# Tuning a nanobody against ribonuclease VapC

The target is ribonuclease VapC from Chloroflexota, and the binder is a nanobody. All structures and binding outcomes here are computed, not measured in a laboratory.

Target sequence: MTALVDTGFLYATLDKGDKNHQRATSVLAALTDDLLLPTIVLVELTYLLQARLGHAAMRLFIQRLENNPLQFQSITKFDVPRIYEFLDQYADMSLDFVDAAIVTLAERLGIQRILTVDKDFRIIRPRHCEYFEILP

Starting nanobody: QVQLQESGGGLVQAGGSLRLSCAASGSVNRINEMGWYRQAPGKQRELVAVIFSTGTKYADSVKGRFTISRDNAKNTVYLQMDSLRPEDTAVYYCNAVLFLSLDDGYWGQGTQVTVSS

Predicted starting complex, target first:
Amino acid sequence: MTALVDTGFLYATLDKGDKNHQRATSVLAALTDDLLLPTIVLVELTYLLQARLGHAAMRLFIQRLENNPLQFQSITKFDVPRIYEFLDQYADMSLDFVDAAIVTLAERLGIQRILTVDKDFRIIRPRHCEYFEILP
Amino acid sequence: QVQLQESGGGLVQAGGSLRLSCAASGSVNRINEMGWYRQAPGKQRELVAVIFSTGTKYADSVKGRFTISRDNAKNTVYLQMDSLRPEDTAVYYCNAVLFLSLDDGYWGQGTQVTVSS
């Protein structure tokens, strides 16, 4: 099985002081799924790492990515119409662009499981399944 | 909470061989890298060999003589040390790093390797 990871989940696993650290690391320890990183998440995650933990922590993260089996996935221009539809449909909850991109990728790739600490993903209804399976 | 247990150290003559083992236990899912470091008296701890899911890395001083390998089912890493030299004498430490962790990871207590001339 394959799971998508978002910024908040990954950040929680990396910062021992994060309020979600234990919940996120427990999911990571128990889950045998292959993990898929939307590359747009890297921009948000590296910003947070630098801002909260410092430039050295951000550099170590990048260094550790090289030999990690985490797979990368990018949006393409063909995703743009569907990203817009999610942003428009969920405008009342102010769905952010990265979240819309993540759910669009999940739909295109047939992925039901999303690793996130953001409960808003539970509201979103994609075309490929009845609802996303959210962990933690 | 990973525990690492090294074994296989000892006394050996120059030119000889030893095989080190390190078994990981506890919360071992998502161990991404395991490796061996060594520390000789009065010197800083230095990398010997590391194994990832994607490959291996060796210090230049041991390349061609030492081989790291891993049994993923047992979460155990091995260091085959051939053509040993007196300068390989050190305490050898096992190390494991989980996922993308930003710390040094987990360390064993070390095993002594002594190479006599």

Residues are numbered sequentially along each chain, not by an antibody scheme.

The nanobody sits against a largely helical, leucine-rich surface. Its third binding loop, CDR3, lays F99, L100 and L102 on hydrophobic side chains, while D103 forms a salt bridge with target K16. In CDR1, N29 and R30 hydrogen-bond to the backbone around target L28. In CDR2, F52 and T54 meet target N67.

Each mutant is built on and compared with the template, meaning the best design so far.

## Mutant 1: position 54

Applied to this binder, T to I at position 54 is predicted to be neutral for binding. Threonine hydrogen-bonds to target N67, whereas isoleucine has no hydroxyl and only grazes E66 and N67. That bond seems dispensable. The template keeps threonine.

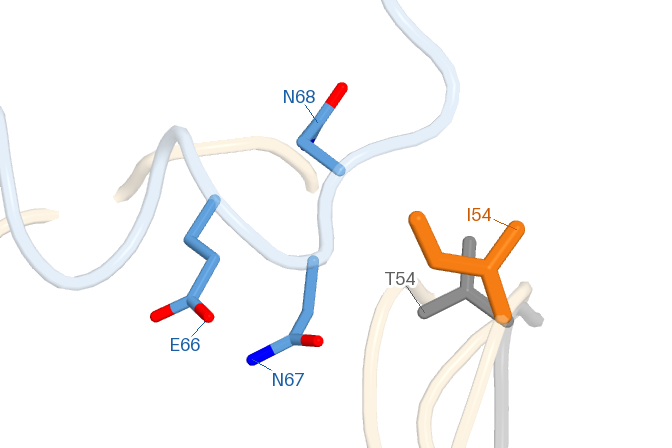
T to I at position 54, with the old side chain gray, the new one orange, and target E66, N67 and N68 blue. The close-ups each come from a single predicted structure, whose polar contacts are dashed; the text follows the consensus of the predictions, so the two can differ.

## Mutant 2: position 29

After N to Y at position 29, predicted binding improves. Asparagine's hydrogen bonds to the backbone of target L28, A29 and L31 give way to a ring resting on L28 and A29, and binder N32 and T54 also gain contacts. Covering this nonpolar patch may be worth more than the lost bonds. Y29 joins the template.

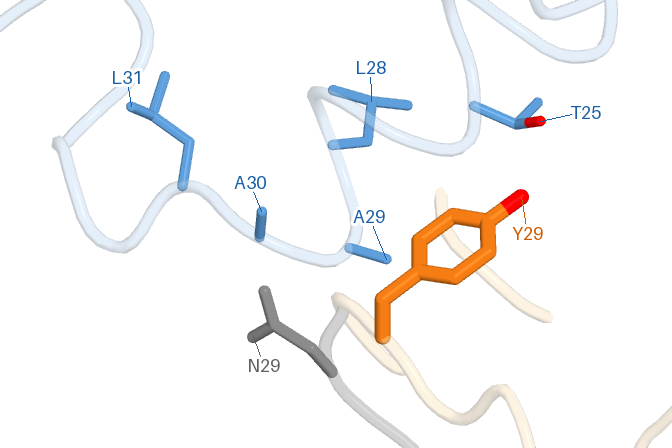
N to Y at position 29, beside target L28, A29 and L31.

## Mutant 3: positions 29, 52 and 97

With Y to S at position 29, F to Y at position 52 and V to I at position 97, modelled binding worsens. Serine trades the ring's packing for a hydrogen bond to the backbone of target A29, while the other two positions keep their partners, target N67 and R64. Position 29 is the natural suspect, though this mutant cannot isolate it. The template stands.

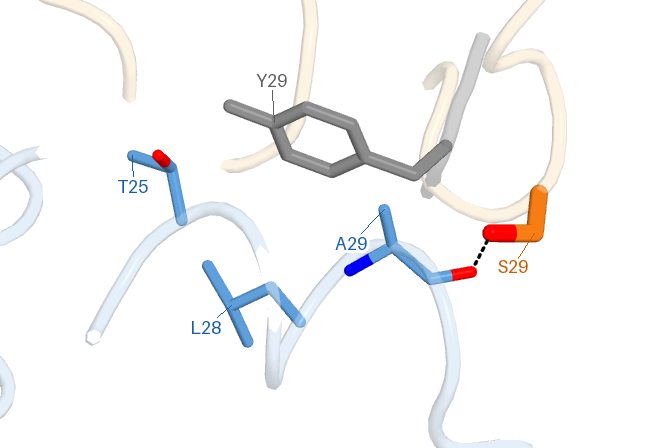
Y to S at position 29, beside target T25, L28 and A29.

## Mutant 4: positions 52, 99 and 101

Combining F to L at position 52, F to E at position 99 and S to G at position 101 is expected to make binding far looser. The complex cannot be modelled reliably, so contacts offer no explanation. Putting a charge where phenylalanine met target L10, L28 and L35 is plausibly costly, and glycine may slacken the loop. None of these mutations is kept.

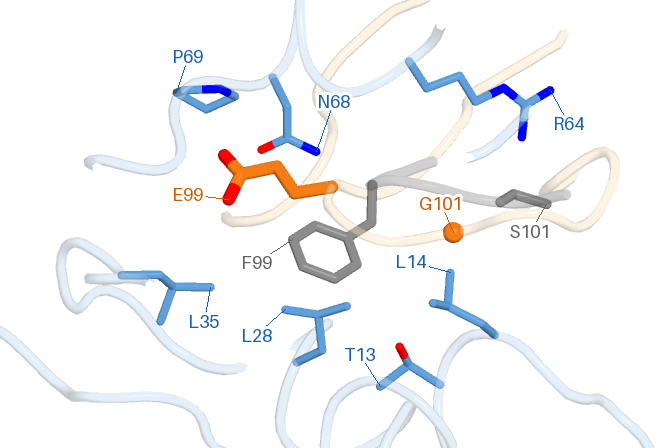
F to E at position 99 and S to G at position 101, with target L28, L35 and R64.

## Mutant 5: position 100

Relative to the template, L to S at position 100 makes a poorer predicted binder. Leucine lies against target F61, R64, L65 and N68. Serine instead touches target L14 and hydrogen-bonds to T13, which apparently does not repay the lost hydrophobic packing. Leucine stays.

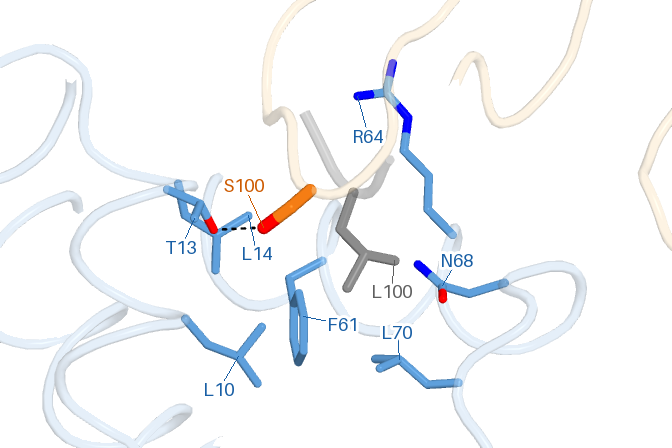
L to S at position 100, among target T13, L14, F61 and R64.

## Mutant 6: position 99

F to N at position 99 is predicted to be detrimental to binding. Asparagine hydrogen-bonds to target N68 but gives up the ring's contacts with L10, L28 and L35, and binder R30 loses part of its hold on the target backbone. A small polar group seems ill suited to this leucine cluster, and the mutation is dropped.

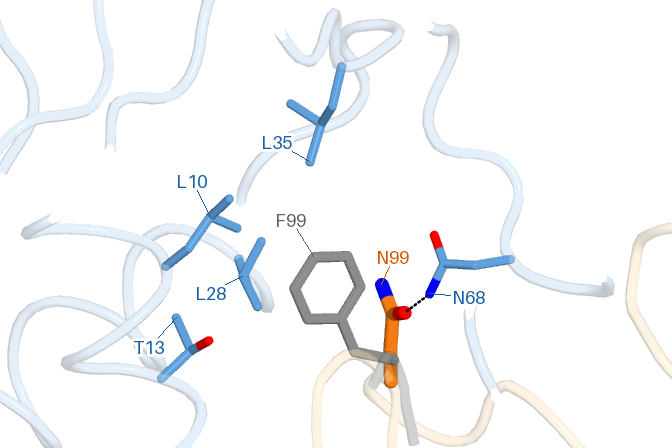
F to N at position 99, near target L10, L28, L35 and N68.

## Mutant 7: positions 30, 52 and 53

After R to K at position 30, F to S at position 52 and S to T at position 53, computed binding is greatly reduced. Arginine hydrogen-bonds to the backbone of target L28, L31 and D33, while lysine, despite its equal charge, merely brushes L31. Contacts at the other two positions change little, so losing arginine's branched head may matter most, though it is not tested alone. The template is unchanged.

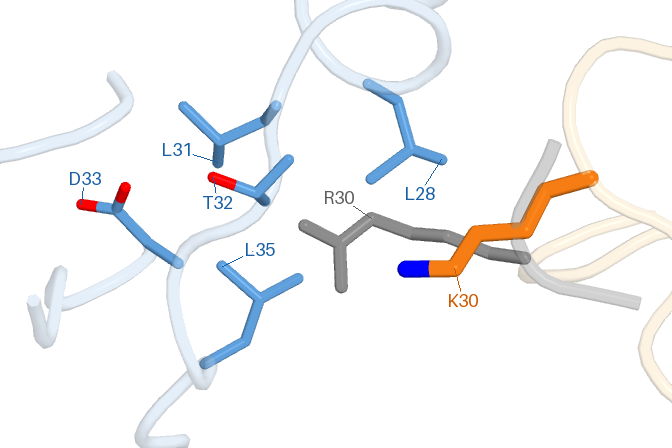
R to K at position 30, near target L28, L31 and D33.

## Mutant 8: positions 52, 97 and 99

With F to W at position 52, V to I at position 97 and F to W at position 99, predicted binding improves. Binder W52 and I97 still meet target N67 and R64, respectively. Binder W99 keeps the leucine contacts and adds packing and a hydrogen bond with target T13. Its larger ring and NH donor could explain the gain, but the credit cannot be divided. All three enter the template.

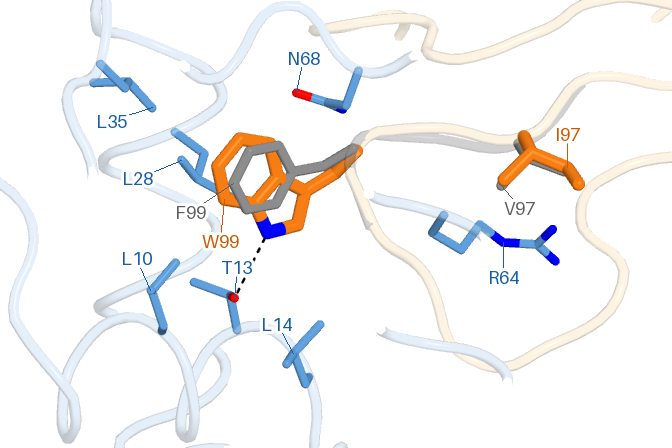
F to W at position 99 and V to I at position 97, with target L10, T13, L28 and R64.

## Mutant 9: position 102

As for L to G at position 102, the mutant is expected to bind more loosely. Leucine nestles against target L14, L60 and F61, whereas glycine hardly reaches the surface. It probably leaves a hydrophobic gap and a floppier loop. The template keeps leucine.

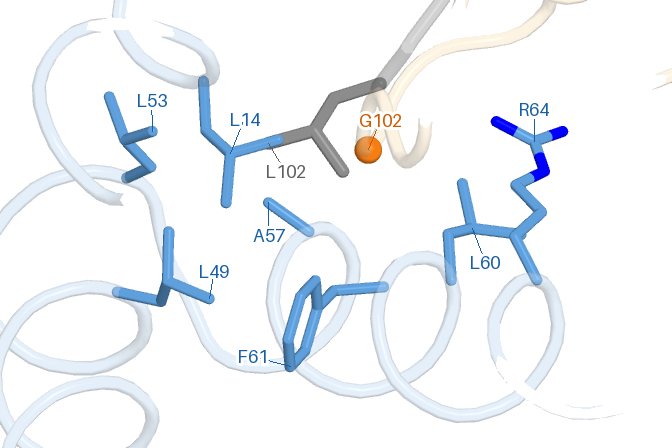
L to G at position 102, facing target L14, L60 and F61.

## Mutant 10: position 29

Relative to the template, Y to S at position 29 makes a poorer predicted binder. Packing against target L28 and A29 is again exchanged for a hydrogen bond to the A29 backbone. This time the mutation acts alone, supporting the suspicion from mutant 3. Tyrosine stays.

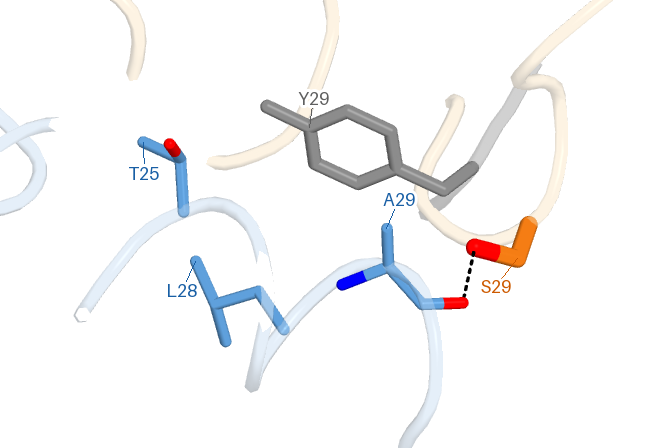
Y to S at position 29, with target T25, L28 and A29.

## Mutant 11: position 97

Applied to this binder, I to D at position 97 is predicted to be highly detrimental. Aspartate turns packing against target R64 into a salt bridge, but binder N32 and W99 lose contacts with target N68. Stripping water from a carboxylate can cost more than a charge pair returns, which may be happening here. Isoleucine stays.

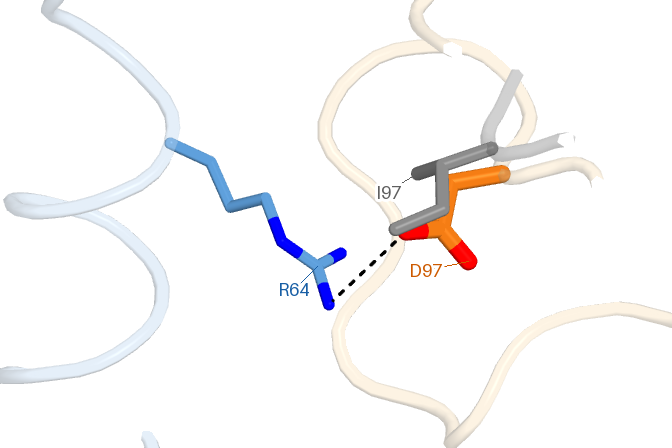
I to D at position 97, beside target R64.

## Mutant 12: position 30

After R to Y at position 30, modelled binding is reduced. Tyrosine preserves the packing against target L28 and L35 and the bond to the D33 backbone, but loses those to L28 and L31. Arginine's ability to donate several hydrogen bonds at once appears important, and the template retains it.

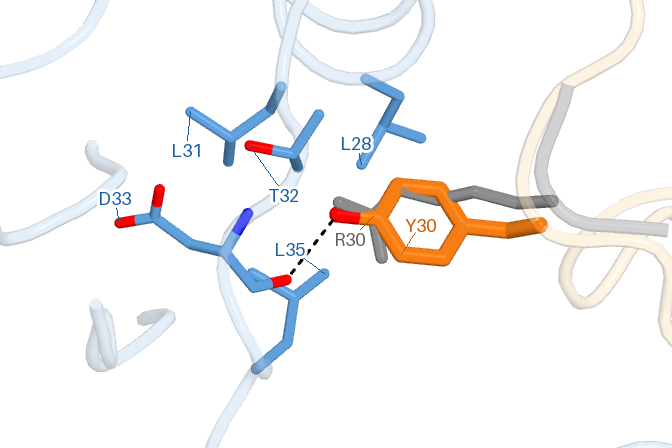
R to Y at position 30, near target L28, L31, D33 and L35.

## Mutant 13: position 101

With S to Y at position 101, predicted binding improves. Both residues hydrogen-bond to target R64 through their backbone, but tyrosine also lays its ring against target T13 and T25. The gain likely comes from covering extra surface while preserving that bond. Y101 joins the template.

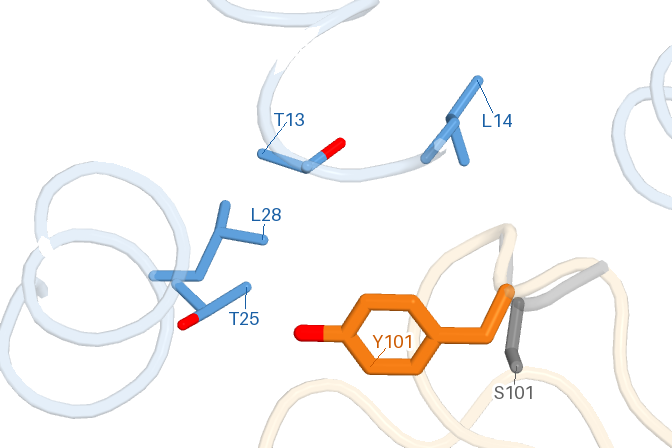
S to Y at position 101, near target T13 and T25.

## Mutant 14: position 103

For D to F at position 103, the prediction is far looser binding. Aspartate's salt bridge with target K16 and its backbone bond to target R64 both vanish, leaving a ring that only skims R64. Binder Y29 also slips off its patch. The charge pair may help anchor the loop, and aspartate stays.

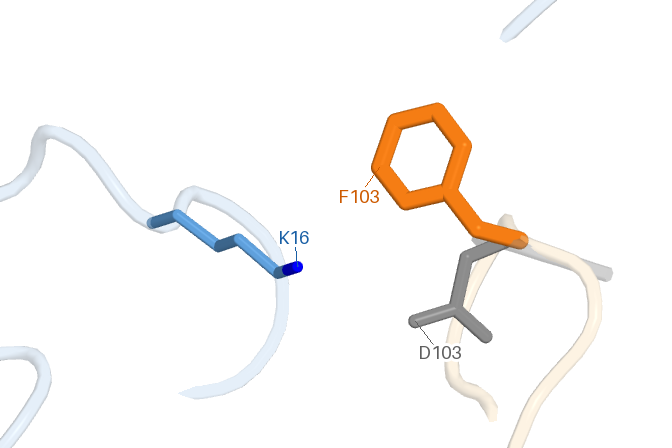
D to F at position 103, beside target K16.

## Mutant 15: positions 29, 101 and 102

Together, Y to F at position 29, Y to H at position 101 and L to V at position 102 make a poorer predicted binder than the template. Phenylalanine still covers target L28 and A29 and adds T25. Histidine, however, loses target T13 and T25, and valine exchanges target L14 for A57. Either smaller side chain could be responsible. None of the three is kept.

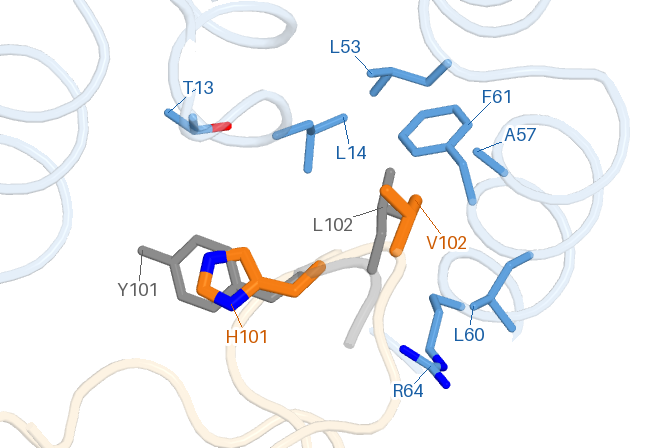
L to V at position 102 and Y to H at position 101, with target T13, L14, A57 and F61.

## Mutant 16: positions 29, 52 and 101

Y to S at position 29, W to F at position 52 and Y to S at position 101 are jointly predicted to be highly detrimental. Phenylalanine still meets target N67, but the serines abandon the packing against target L28, A29, T13 and T25. The large drop fits the separate effects in mutants 10 and 13 adding up. The template stands.

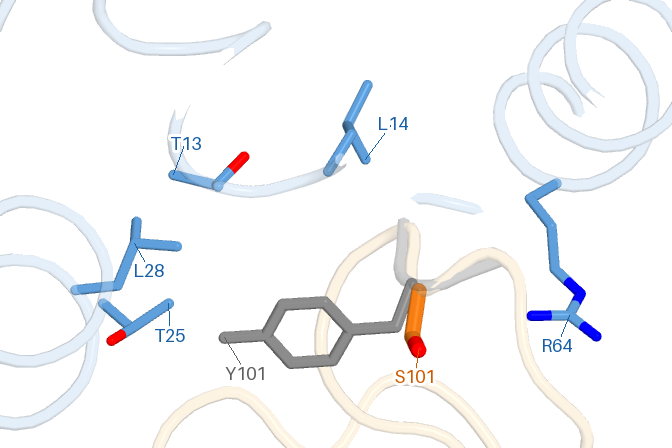
Y to S at position 101, with target T13, T25 and R64.

## Mutant 17: position 100

After L to F at position 100, computed binding is reduced. Phenylalanine keeps leucine's contacts with target R64, L65 and N68 and adds F61 and L70, yet binder W99 loses its backbone bond to target N68. The bulkier ring may nudge the loop out of place. Leucine stays.

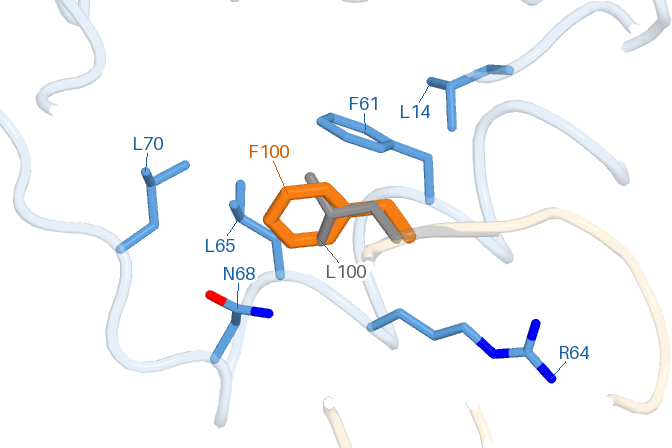
L to F at position 100, among target F61, L65, N68 and L70.

## The final design

The best design is mutant 13, predicted to bind far better than the starting nanobody. It carries Y29, W52, I97, W99 and Y101, and its interface is modelled with confidence.

Final sequence: QVQLQESGGGLVQAGGSLRLSCAASGSVYRINEMGWYRQAPGKQRELVAVIWSTGTKYADSVKGRFTISRDNAKNTVYLQMDSLRPEDTAVYYCNAILWLYLDDGYWGQGTQVTVSS

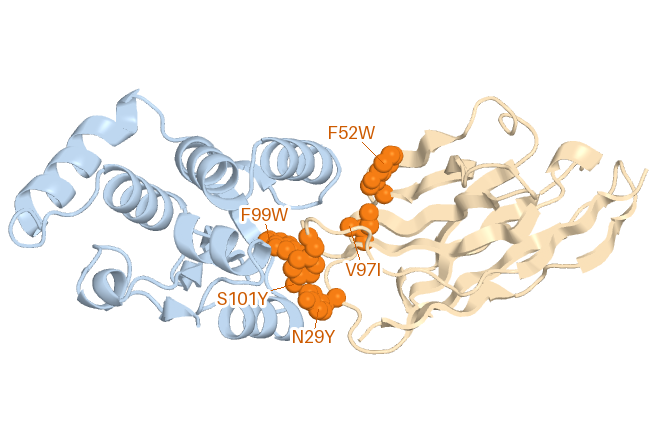
The final complex, with the target pale blue, the binder pale orange and side chains that differ from the start as orange spheres.

## What this target wants

The predictions favor a binder whose CDR3 covers the target's hydrophobic surface with well-fitted side chains: a large aromatic at position 99, leucines at 100 and 102, and tyrosine at 101. An aromatic ring at binder position 29 extends that coverage, and position 97 suits a branched nonpolar residue.

They also favor two charged anchors, binder R30 for the target backbone and binder D103 for target K16. CDR2 is less settled, since position 54 tolerates isoleucine and W52 is never tested alone.

The changes to avoid, on these predictions, are replacing either anchor, putting aspartate at position 97, and trading packed side chains for small or polar ones, even when a new hydrogen bond appears. Extra bulk also has to fit: at position 100, leucine is favored over both serine and phenylalanine.